Scientist: The surface this nanobody covers is mostly helical, with hydrophobic side chains lying among charged ones. It belongs to SsaH, a type III secretion system protein from Burkholderiaceae.

The target sequence is: MSAVLQQEIKRLLVEAAIAAPNYGLTMPAQGLLNALPALGLDRETKALTTAMIRFGLKKPRSALNALKGIDNEDARVLRQTIVEYLEEMERKRRAWMG

The starting nanobody is: EVQLQASGGGFVQPGGSLRLSCAASGSISGIVYIGWFRQAPGKEREFVSAITTGSSPVSYYADSVKGRFTISRDNSKNTVYLQMNSLRAEDTATYYCAPSFRLSGRWLYEYWGQGTQVTVSS

Predicted structure:
Amino acid sequence: MSAVLQQEIKRLLVEAAIAAPNYGLTMPAQGLLNALPALGLDRETKALTTAMIRFGLKKPRSALNALKGIDNEDARVLRQTIVEYLEEMERKRRAWMG
Amino acid sequence: EVQLQASGGGFVQPGGSLRLSCAASGSISGIVYIGWFRQAPGKEREFVSAITTGSSPVSYYADSVKGRFTISRDNSKNTVYLQMNSLRAEDTATYYCAPSFRLSGRWLYEYWGQGTQVTVSS
């Protein structure tokens, strides 16, 4: 299989993985997450993909953990978005308890 | 689970303006970017613009629309807008909004809904 075709297959799997949580398809998203190590993605691509899927599955802390040691613009924006989500959830939790 | 619905398309003359809306129903938790994409008949879908979902939004634009299009959010209404100015015939397409992310310089998305038609013609 050519390198170009392999990259297209990986891209399609990543696109399916990010769409699945948004449409309530939790089990397919988890299945794609479990299959990621077999795709031969580079370290940064694997980490970003893992974090995106975990965040979509409502696992923001696990998503942040996947980004440890990744230093690029995509990771910075994703990390910032997840942190802001966690801060908003904490504000809402405190309001409910008050 | 979230549904994003694009609206606001129409017919407009070259040089004109339109504002598209992307209304979210359901939760946008777990979504990092909301992006606008377009597809003309017989052509591949292409990226137009994206904005992050956090409280400190960051916006991105395709080179072909920079300076003419502006993406924005209304946090209280869960709506993303695309203000399109100085429209050209080449902007004619069906426009879609979708949850997305960026990976290795590429914008990735999946869309299962209807778009809104923008037609720029004299």

Colleague: Numbering runs sequentially along each chain, without an antibody scheme. The structures and binding effects all come from a model, so experiments could tell a different story. Every step changes the binder and is compared with the best design so far.

Scientist: In CDR2, the backbone of Ser55 hydrogen-bonds to target Glu84. What does p.Ser55Asp do?

Colleague: It is predicted to be very damaging, and the binder can no longer be placed reliably. Putting a carboxylate beside Glu84 probably creates repulsion.

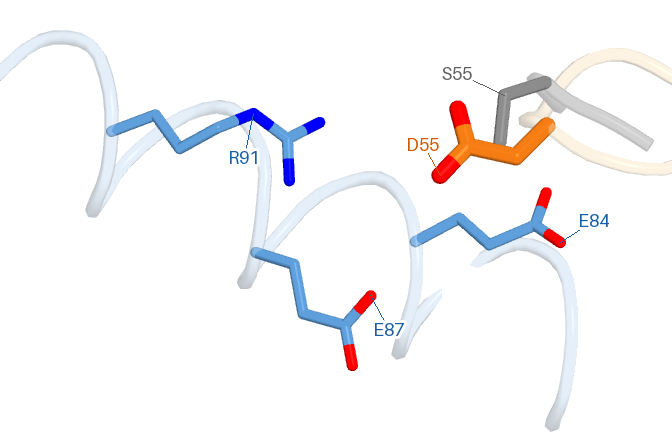
The p.Ser55Asp variant is overlaid on the earlier pose near target Glu84, Glu87 and Arg91, with the old side chain gray, the new one orange and target residues blue. Each close-up shows one of several predicted models, with close polar atoms joined by dashes; the text counts only contacts that most of the models share.

Scientist: Tyr33 in CDR1 rests against target Val77. How about p.Tyr33Trp/p.Ser55His, which also revisits the Glu84 contact?

Colleague: The pair is far inferior by the score, with no dependable pose. Both side chains grow, so crowding is plausible, but either could be responsible.

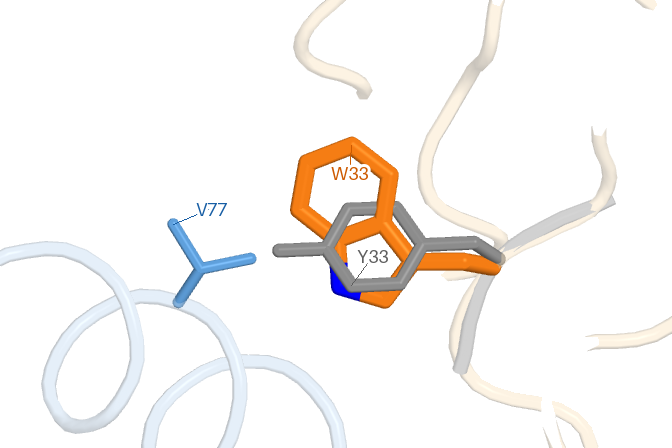
The p.Tyr33Trp replacement is overlaid on the earlier pose beside target Val77.

Scientist: And p.Tyr33Ile alone, at that Val77 contact?

Colleague: That is computed to be strongly unfavorable, leaving the binding mode uncertain. Hydrophobicity alone seems insufficient here; the shape or hydroxyl of tyrosine may matter.

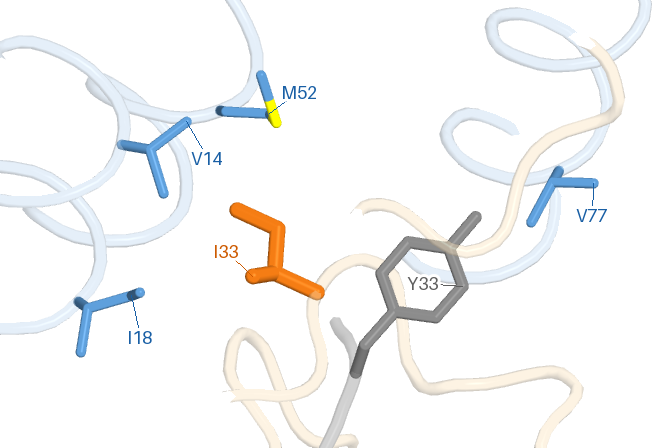
The p.Tyr33Ile replacement appears with target Val14, Ile18, Met52 and Val77.

Scientist: Arg106 in CDR3 sits close to another positive charge, target Arg11. What happens with p.Arg106Lys?

Colleague: It is predicted to be tolerated, with essentially no change. Lysine keeps the charge and finds no lasting partner on the target. We stay with the starting design.

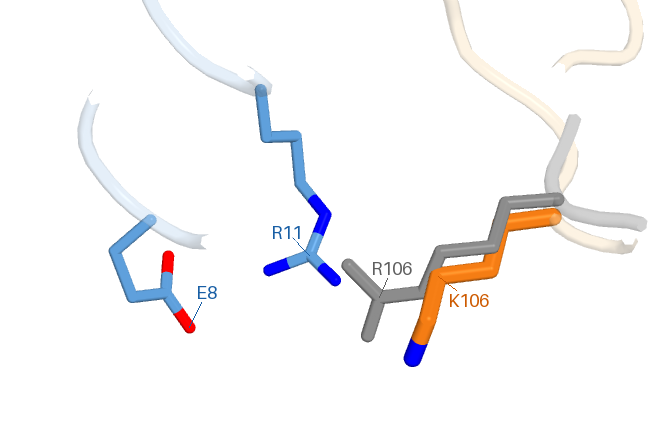
The p.Arg106Lys replacement is shown near target Glu8 and Arg11.

Scientist: Then p.Arg106Gly/p.Glu110Asp? Besides that neighbor of Arg11, it changes a CDR3 glutamate lying against target Ala19.

Colleague: Together they are computed to be unfavorable, and the pose becomes doubtful. Glycine may loosen the loop, or the shorter aspartate may fall short of Ala19.

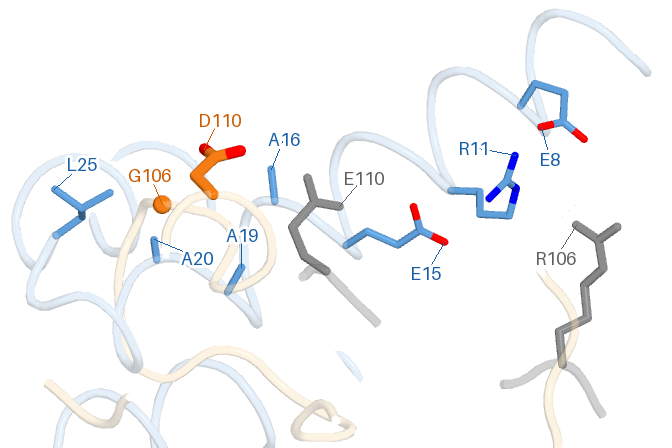
The p.Arg106Gly/p.Glu110Asp variant is overlaid on the earlier pose, with target residues including Arg11, Glu15 and Ala19.

Scientist: Ser56 in CDR2 only grazes target Glu84. How does p.Ser56Ala fare?

Colleague: It comes out about level by the score and is not kept. Alanine makes no persistent contact, while binder Ser104 gains a hydrogen bond to target Thr45. The Ser56 hydroxyl appears dispensable.

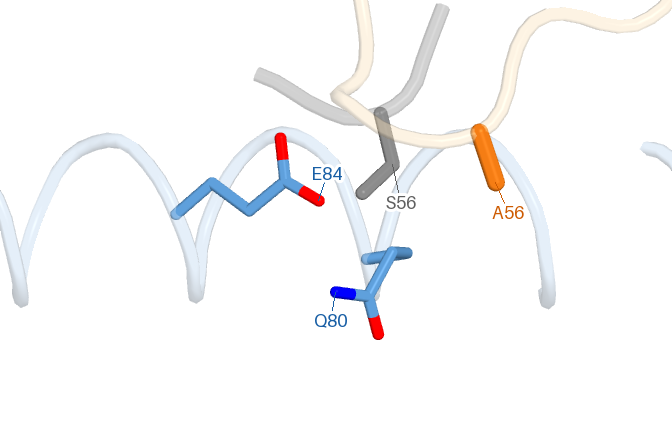
The p.Ser56Ala replacement is shown near target Gln80 and Glu84.

Scientist: In CDR1, Gly30 brushes target Phe55 and Gly56, and Tyr33 still meets Val77. What about p.Gly30Ser/p.Tyr33Arg?

Colleague: The combination is predicted to be damaging. The binder shifts, with Ser30 skimming target Ala17, Ile18, Pro21 and Asn22. Arg33 forms a salt bridge with target Asp74, and the bond from Ser104 to target Thr45 appears again. These gains apparently do not make up for the original fit.

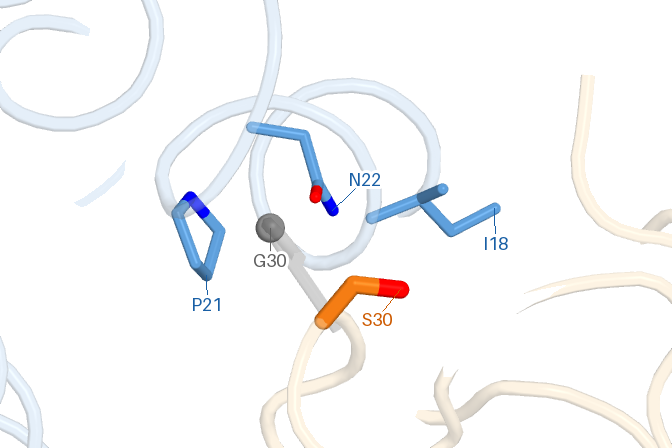
The p.Gly30Ser replacement appears with target Ile18, Pro21 and Asn22, with the old binder overlaid on the new pose.

Scientist: Binder Ser29 lies against target Lys58 and Tyr85, while binder Tyr109 just reaches target Glu15. What comes of p.Ser29Lys/p.Tyr109Lys?

Colleague: It is markedly inferior by the score, with no trustworthy placement. Repulsion between Lys29 and target Lys58 is one possibility, though losing the ring at 109 could also contribute.

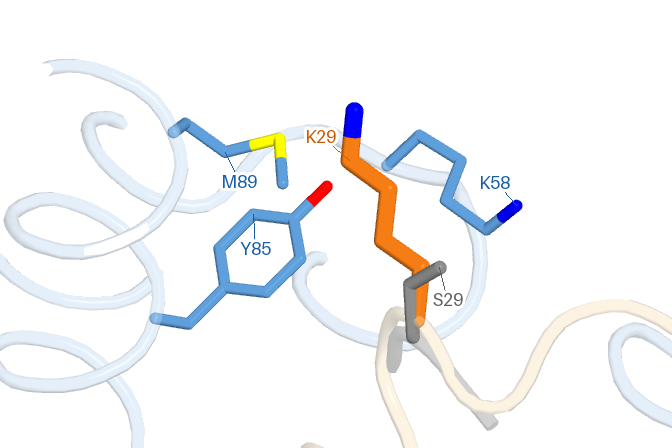
The p.Ser29Lys replacement is overlaid on the earlier pose near target Lys58, Tyr85 and Met89.

Scientist: Take p.Gly30Phe/p.Arg102Tyr. Gly30 has its faint contact with target Phe55 and Gly56, and Arg102 in CDR3 leans on target Asp74, forming a salt bridge.

Colleague: This is computed to be unfavorable, and the model cannot settle on a pose. Tyrosine cannot supply that salt bridge, a plausible cost, but the pair gives no separate verdict on either replacement.

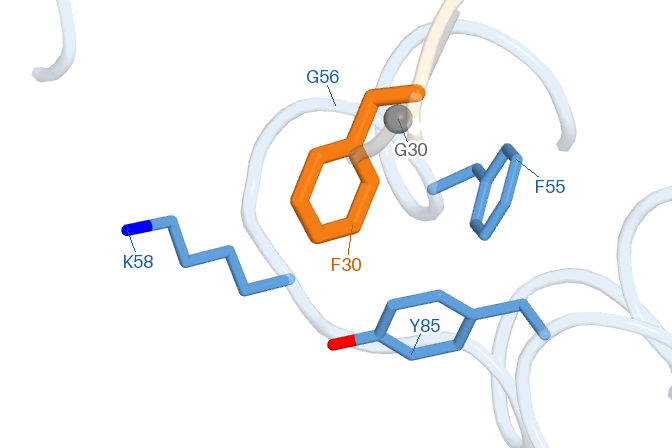
The p.Gly30Phe replacement is shown with target Phe55, Gly56, Lys58 and Tyr85.

Scientist: Ser55 bonds to target Glu84 through its backbone. What does p.Ser55Gly do?

Colleague: It is predicted to be damaging, and the pose is uncertain. Glycine could in principle make the same bond, so the serine side chain probably helps too, perhaps by steadying the loop.

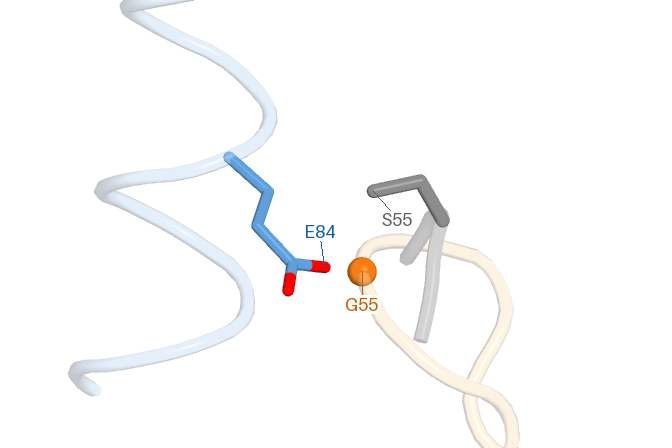
The p.Ser55Gly variant is overlaid on the earlier pose beside target Glu84.

Scientist: Leu103 in CDR3 nestles against target Thr45 and Leu48. What if it changes along with Gly30, near target Phe55, in p.Gly30Arg/p.Leu103Tyr?

Colleague: The result is far inferior by the score, without a credible pose. Tyrosine may be too large for the leucine's space, or Arg30 may be repelled by nearby target Lys58.

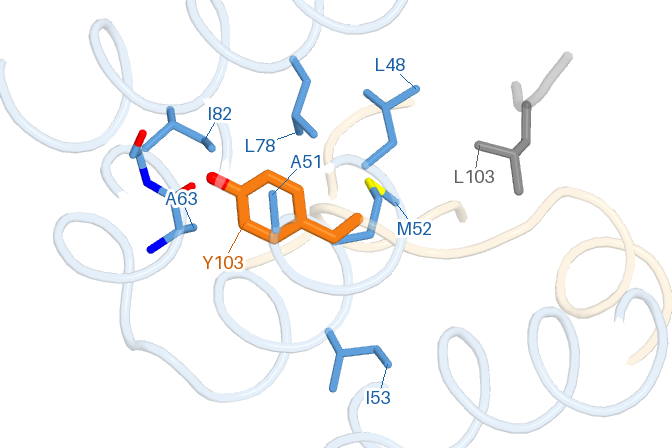
The p.Leu103Tyr replacement is overlaid on the earlier pose among target residues including Leu48, Met52 and Leu78.

Scientist: Ser100 in CDR3 has no stable target contact. How about p.Ser55Gly/p.Ser100Asp, again altering the partner of target Glu84?

Colleague: That is computed to be highly unfavorable, with placement again unreliable. It does worse than p.Ser55Gly alone, suggesting that aspartate at 100 adds its own cost. The starting design remains the best so far.

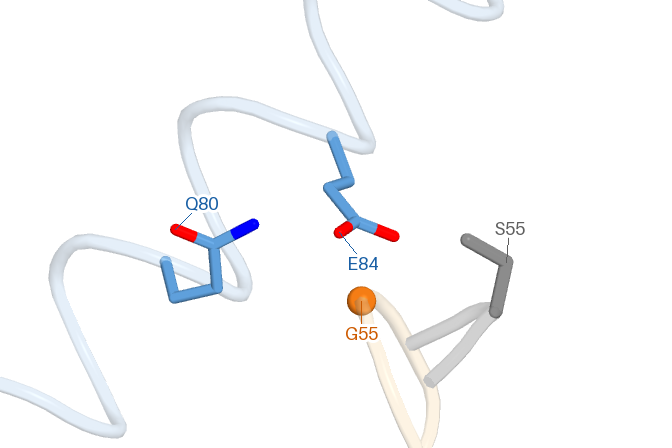
The p.Ser55Gly replacement appears with target Gln80 and Glu84.

Scientist: Ile31 in CDR1 lightly contacts target Asn22, Phe55 and Thr81, and Arg106 is still near target Arg11. What about p.Ile31Asn/p.Arg106Tyr?

Colleague: The pair is predicted to be advantageous and becomes the best design so far. Asn31 hydrogen-bonds to target Asn22, and Tyr106 settles against target Gln7. Binder Ser29 gains a backbone bond to target Lys58 and binder Phe101 reaches target Leu78, though binder Leu108 loses target Glu15. Both the new amide pairing and the removal of a like charge could help.

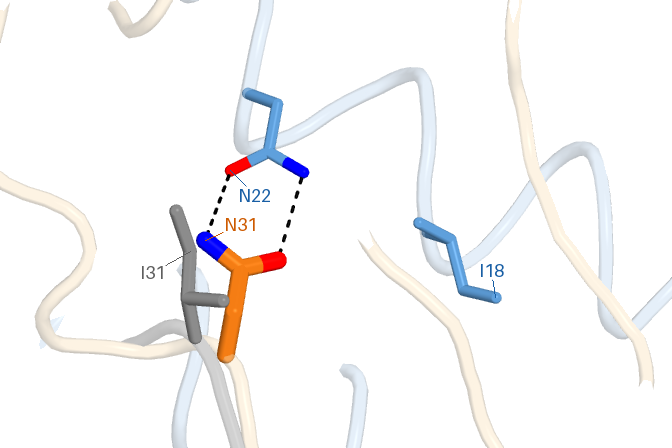
The p.Ile31Asn replacement is shown with target Ile18 and Asn22.

Scientist: In that design, binder Val32 sits against target Leu78, and Ser100 grazes target Ile18. What does p.Val32Asn/p.Ser100Glu do?

Colleague: It is predicted to be severely damaging, and no convincing pose remains. An amide and an acid beside hydrophobic residues would be costly to strip of water, although their effects cannot be separated.

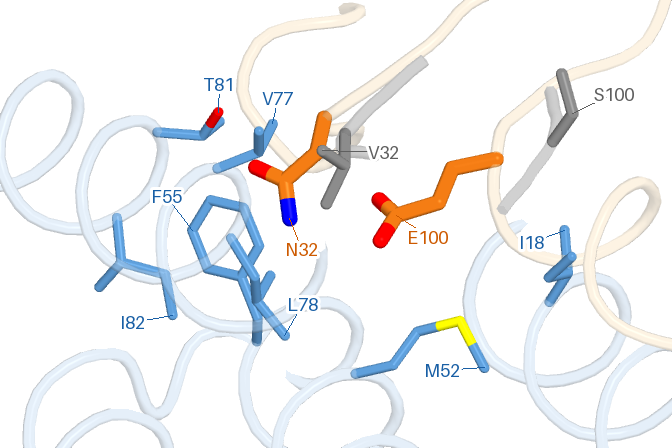
The p.Val32Asn/p.Ser100Glu variant is overlaid on the earlier pose among target residues including Ile18, Phe55 and Leu78.

Scientist: Gly30 now skims target Phe55, Gly56 and Lys58, with Ser100 still at the edge of Ile18. And p.Gly30Phe/p.Ser100Thr?

Colleague: It is far superior by the score, and both replacements are carried forward. Phe30 fits against target Pro21, Phe55, Lys58 and Tyr85, while Thr100 only brushes Ile18. Binder Val32, Phe101 and Leu103 gain target Phe55, Ala17 and Thr49, respectively. Ser29 loses its backbone bond, and Phe101 loses target Leu48 and Leu78.

The ring probably fills space that glycine leaves empty, though threonine may contribute. The earlier setback with Phe30 may therefore reflect p.Arg102Tyr or the different background.

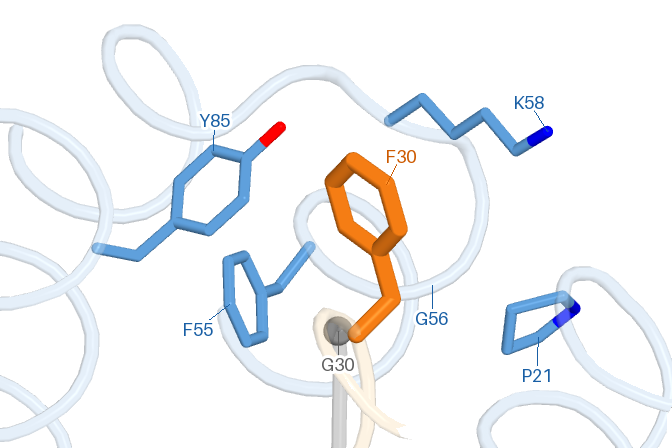
The p.Gly30Phe replacement appears with target Pro21, Phe55, Gly56, Lys58 and Tyr85.

Scientist: Pro99 in CDR3 rests on target Ile18. How does p.Pro99Val compare?

Colleague: It is computed to be strongly unfavorable. Valine still meets Ile18, and the bond from Ser104 to target Thr45 appears. However, binder Val32 loses target Phe55 and Leu78, and Phe101 loses target Ala17. Proline's rigidity probably helps position the surrounding loops.

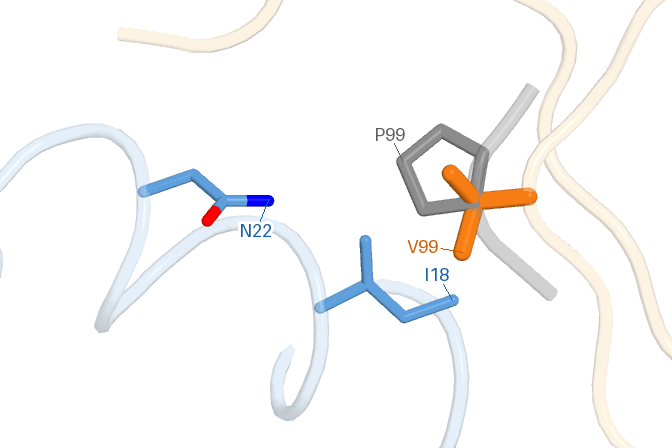
The p.Pro99Val replacement is shown near target Ile18 and Asn22.

Scientist: What about p.Tyr33Pro, where the tyrosine still covers target Val77?

Colleague: That is inferior by the score. Proline makes only glancing contact with target Val77 and Thr81. Binder Ile28 and Asn31 gain target Asn22 and Tyr85, respectively, and binder Thr53 makes a backbone bond to target Gln80. But Ser29 loses target Tyr85, and Phe30 loses target Pro21 and Phe55. Giving up the aromatic ring and constraining the backbone seems to rearrange CDR1.

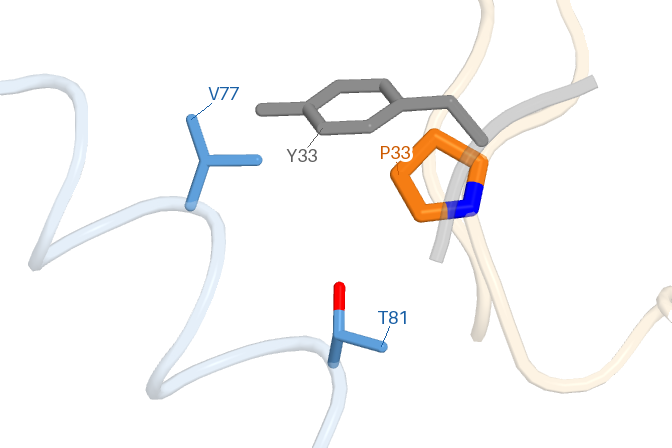
The p.Tyr33Pro replacement appears beside target Val77 and Thr81.

Scientist: In the best design so far, Tyr106 now has only slight contact with target Gln7. What happens with p.Tyr106Thr?

Colleague: It is predicted to be very damaging. Threonine grazes Gln7 too, so the local contact does not explain it. Farther away, binder Phe101 loses target Ala17 and Ile18, and Leu103 loses target Thr49. The tyrosine may support the shape of CDR3 in this design.

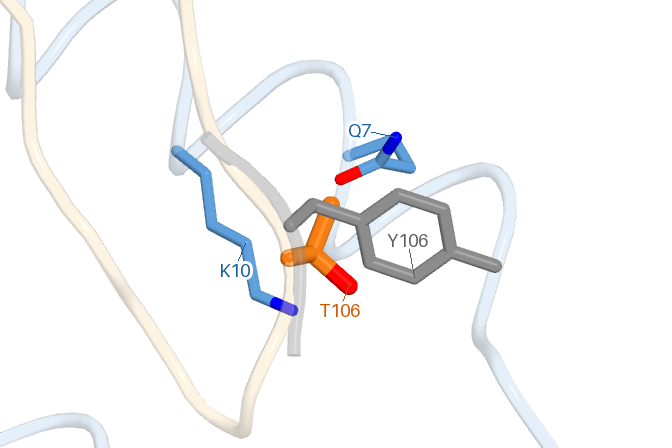
The p.Tyr106Thr replacement is shown with target Gln7 and Lys10.

Scientist: Binder Glu110 currently lies against target Ile18 and Tyr23. What does p.Glu110Leu do?

Colleague: It is computed to be favorable and is kept. Leucine retains both contacts and adds target Glu15 and Ala19. A nonpolar side chain probably suits this largely hydrophobic patch, and it removes a negative charge near Glu15.

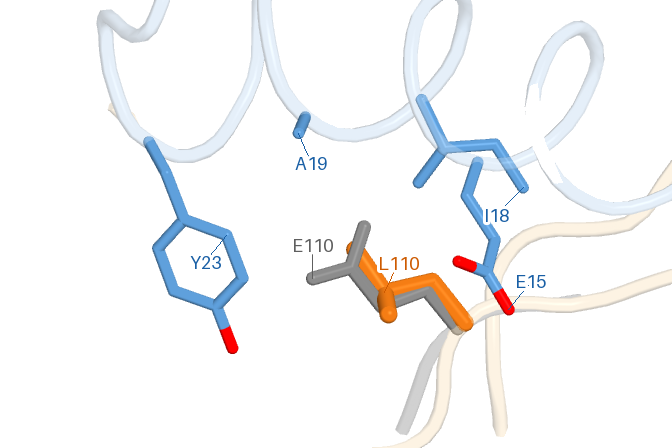
The p.Glu110Leu replacement appears with target Glu15, Ile18, Ala19 and Tyr23.

Scientist: Which design comes out best overall?

Colleague: The one carrying p.Gly30Phe/p.Ile31Asn/p.Ser100Thr/p.Arg106Tyr/p.Glu110Leu. It is far superior to the start by the score, and its predicted interface is confident.

Its sequence is: EVQLQASGGGFVQPGGSLRLSCAASGSISFNVYIGWFRQAPGKEREFVSAITTGSSPVSYYADSVKGRFTISRDNSKNTVYLQMNSLRAEDTATYYCAPTFRLSGYWLYLYWGQGTQVTVSS

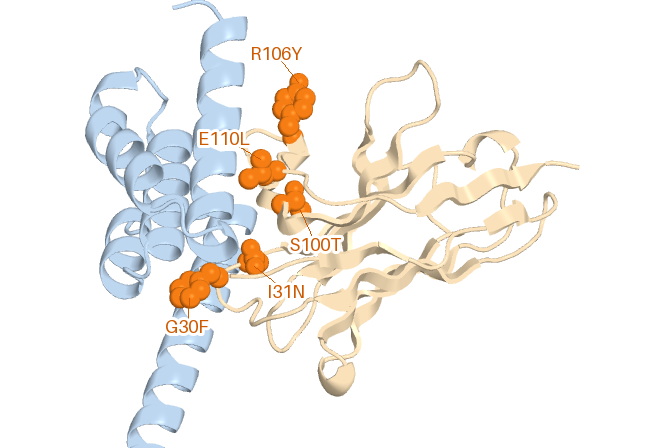
The whole final complex shows the target in pale blue and the binder in pale orange, with side chains that differ from the start as orange spheres.

Scientist: So what does this target want from a binder?

Colleague: The predictions favor hydrophobic coverage of its helices. In CDR1, that means Phe30 against target Pro21, Phe55 and Tyr85, Val32 against Leu78 and Thr81, and Tyr33 against Val77. In CDR3, rigid Pro99 meets target Ile18, Phe101 covers Val14, Ala17, Ile18 and Met52, and Leu103 lies by Thr45, Leu48 and Thr49. Binder Leu108 adds contact around target Val14, Leu110 around Ala19, and framework Trp112 at Tyr23.

They also favor matched polar partners: binder Asn31 with target Asn22, small Ser55 with target Glu84, and positive Arg102 with target Glu73 and Asp74. Tyr106 is worth keeping despite its sparse contact.

The clearest things to avoid are aspartate or glycine at 55 and giving up Tyr33, Pro99 or Tyr106. Acids at 100, a polar residue at 32, lysine at 29 and tyrosine at 102 or 103 also look risky, though that evidence comes only from paired replacements.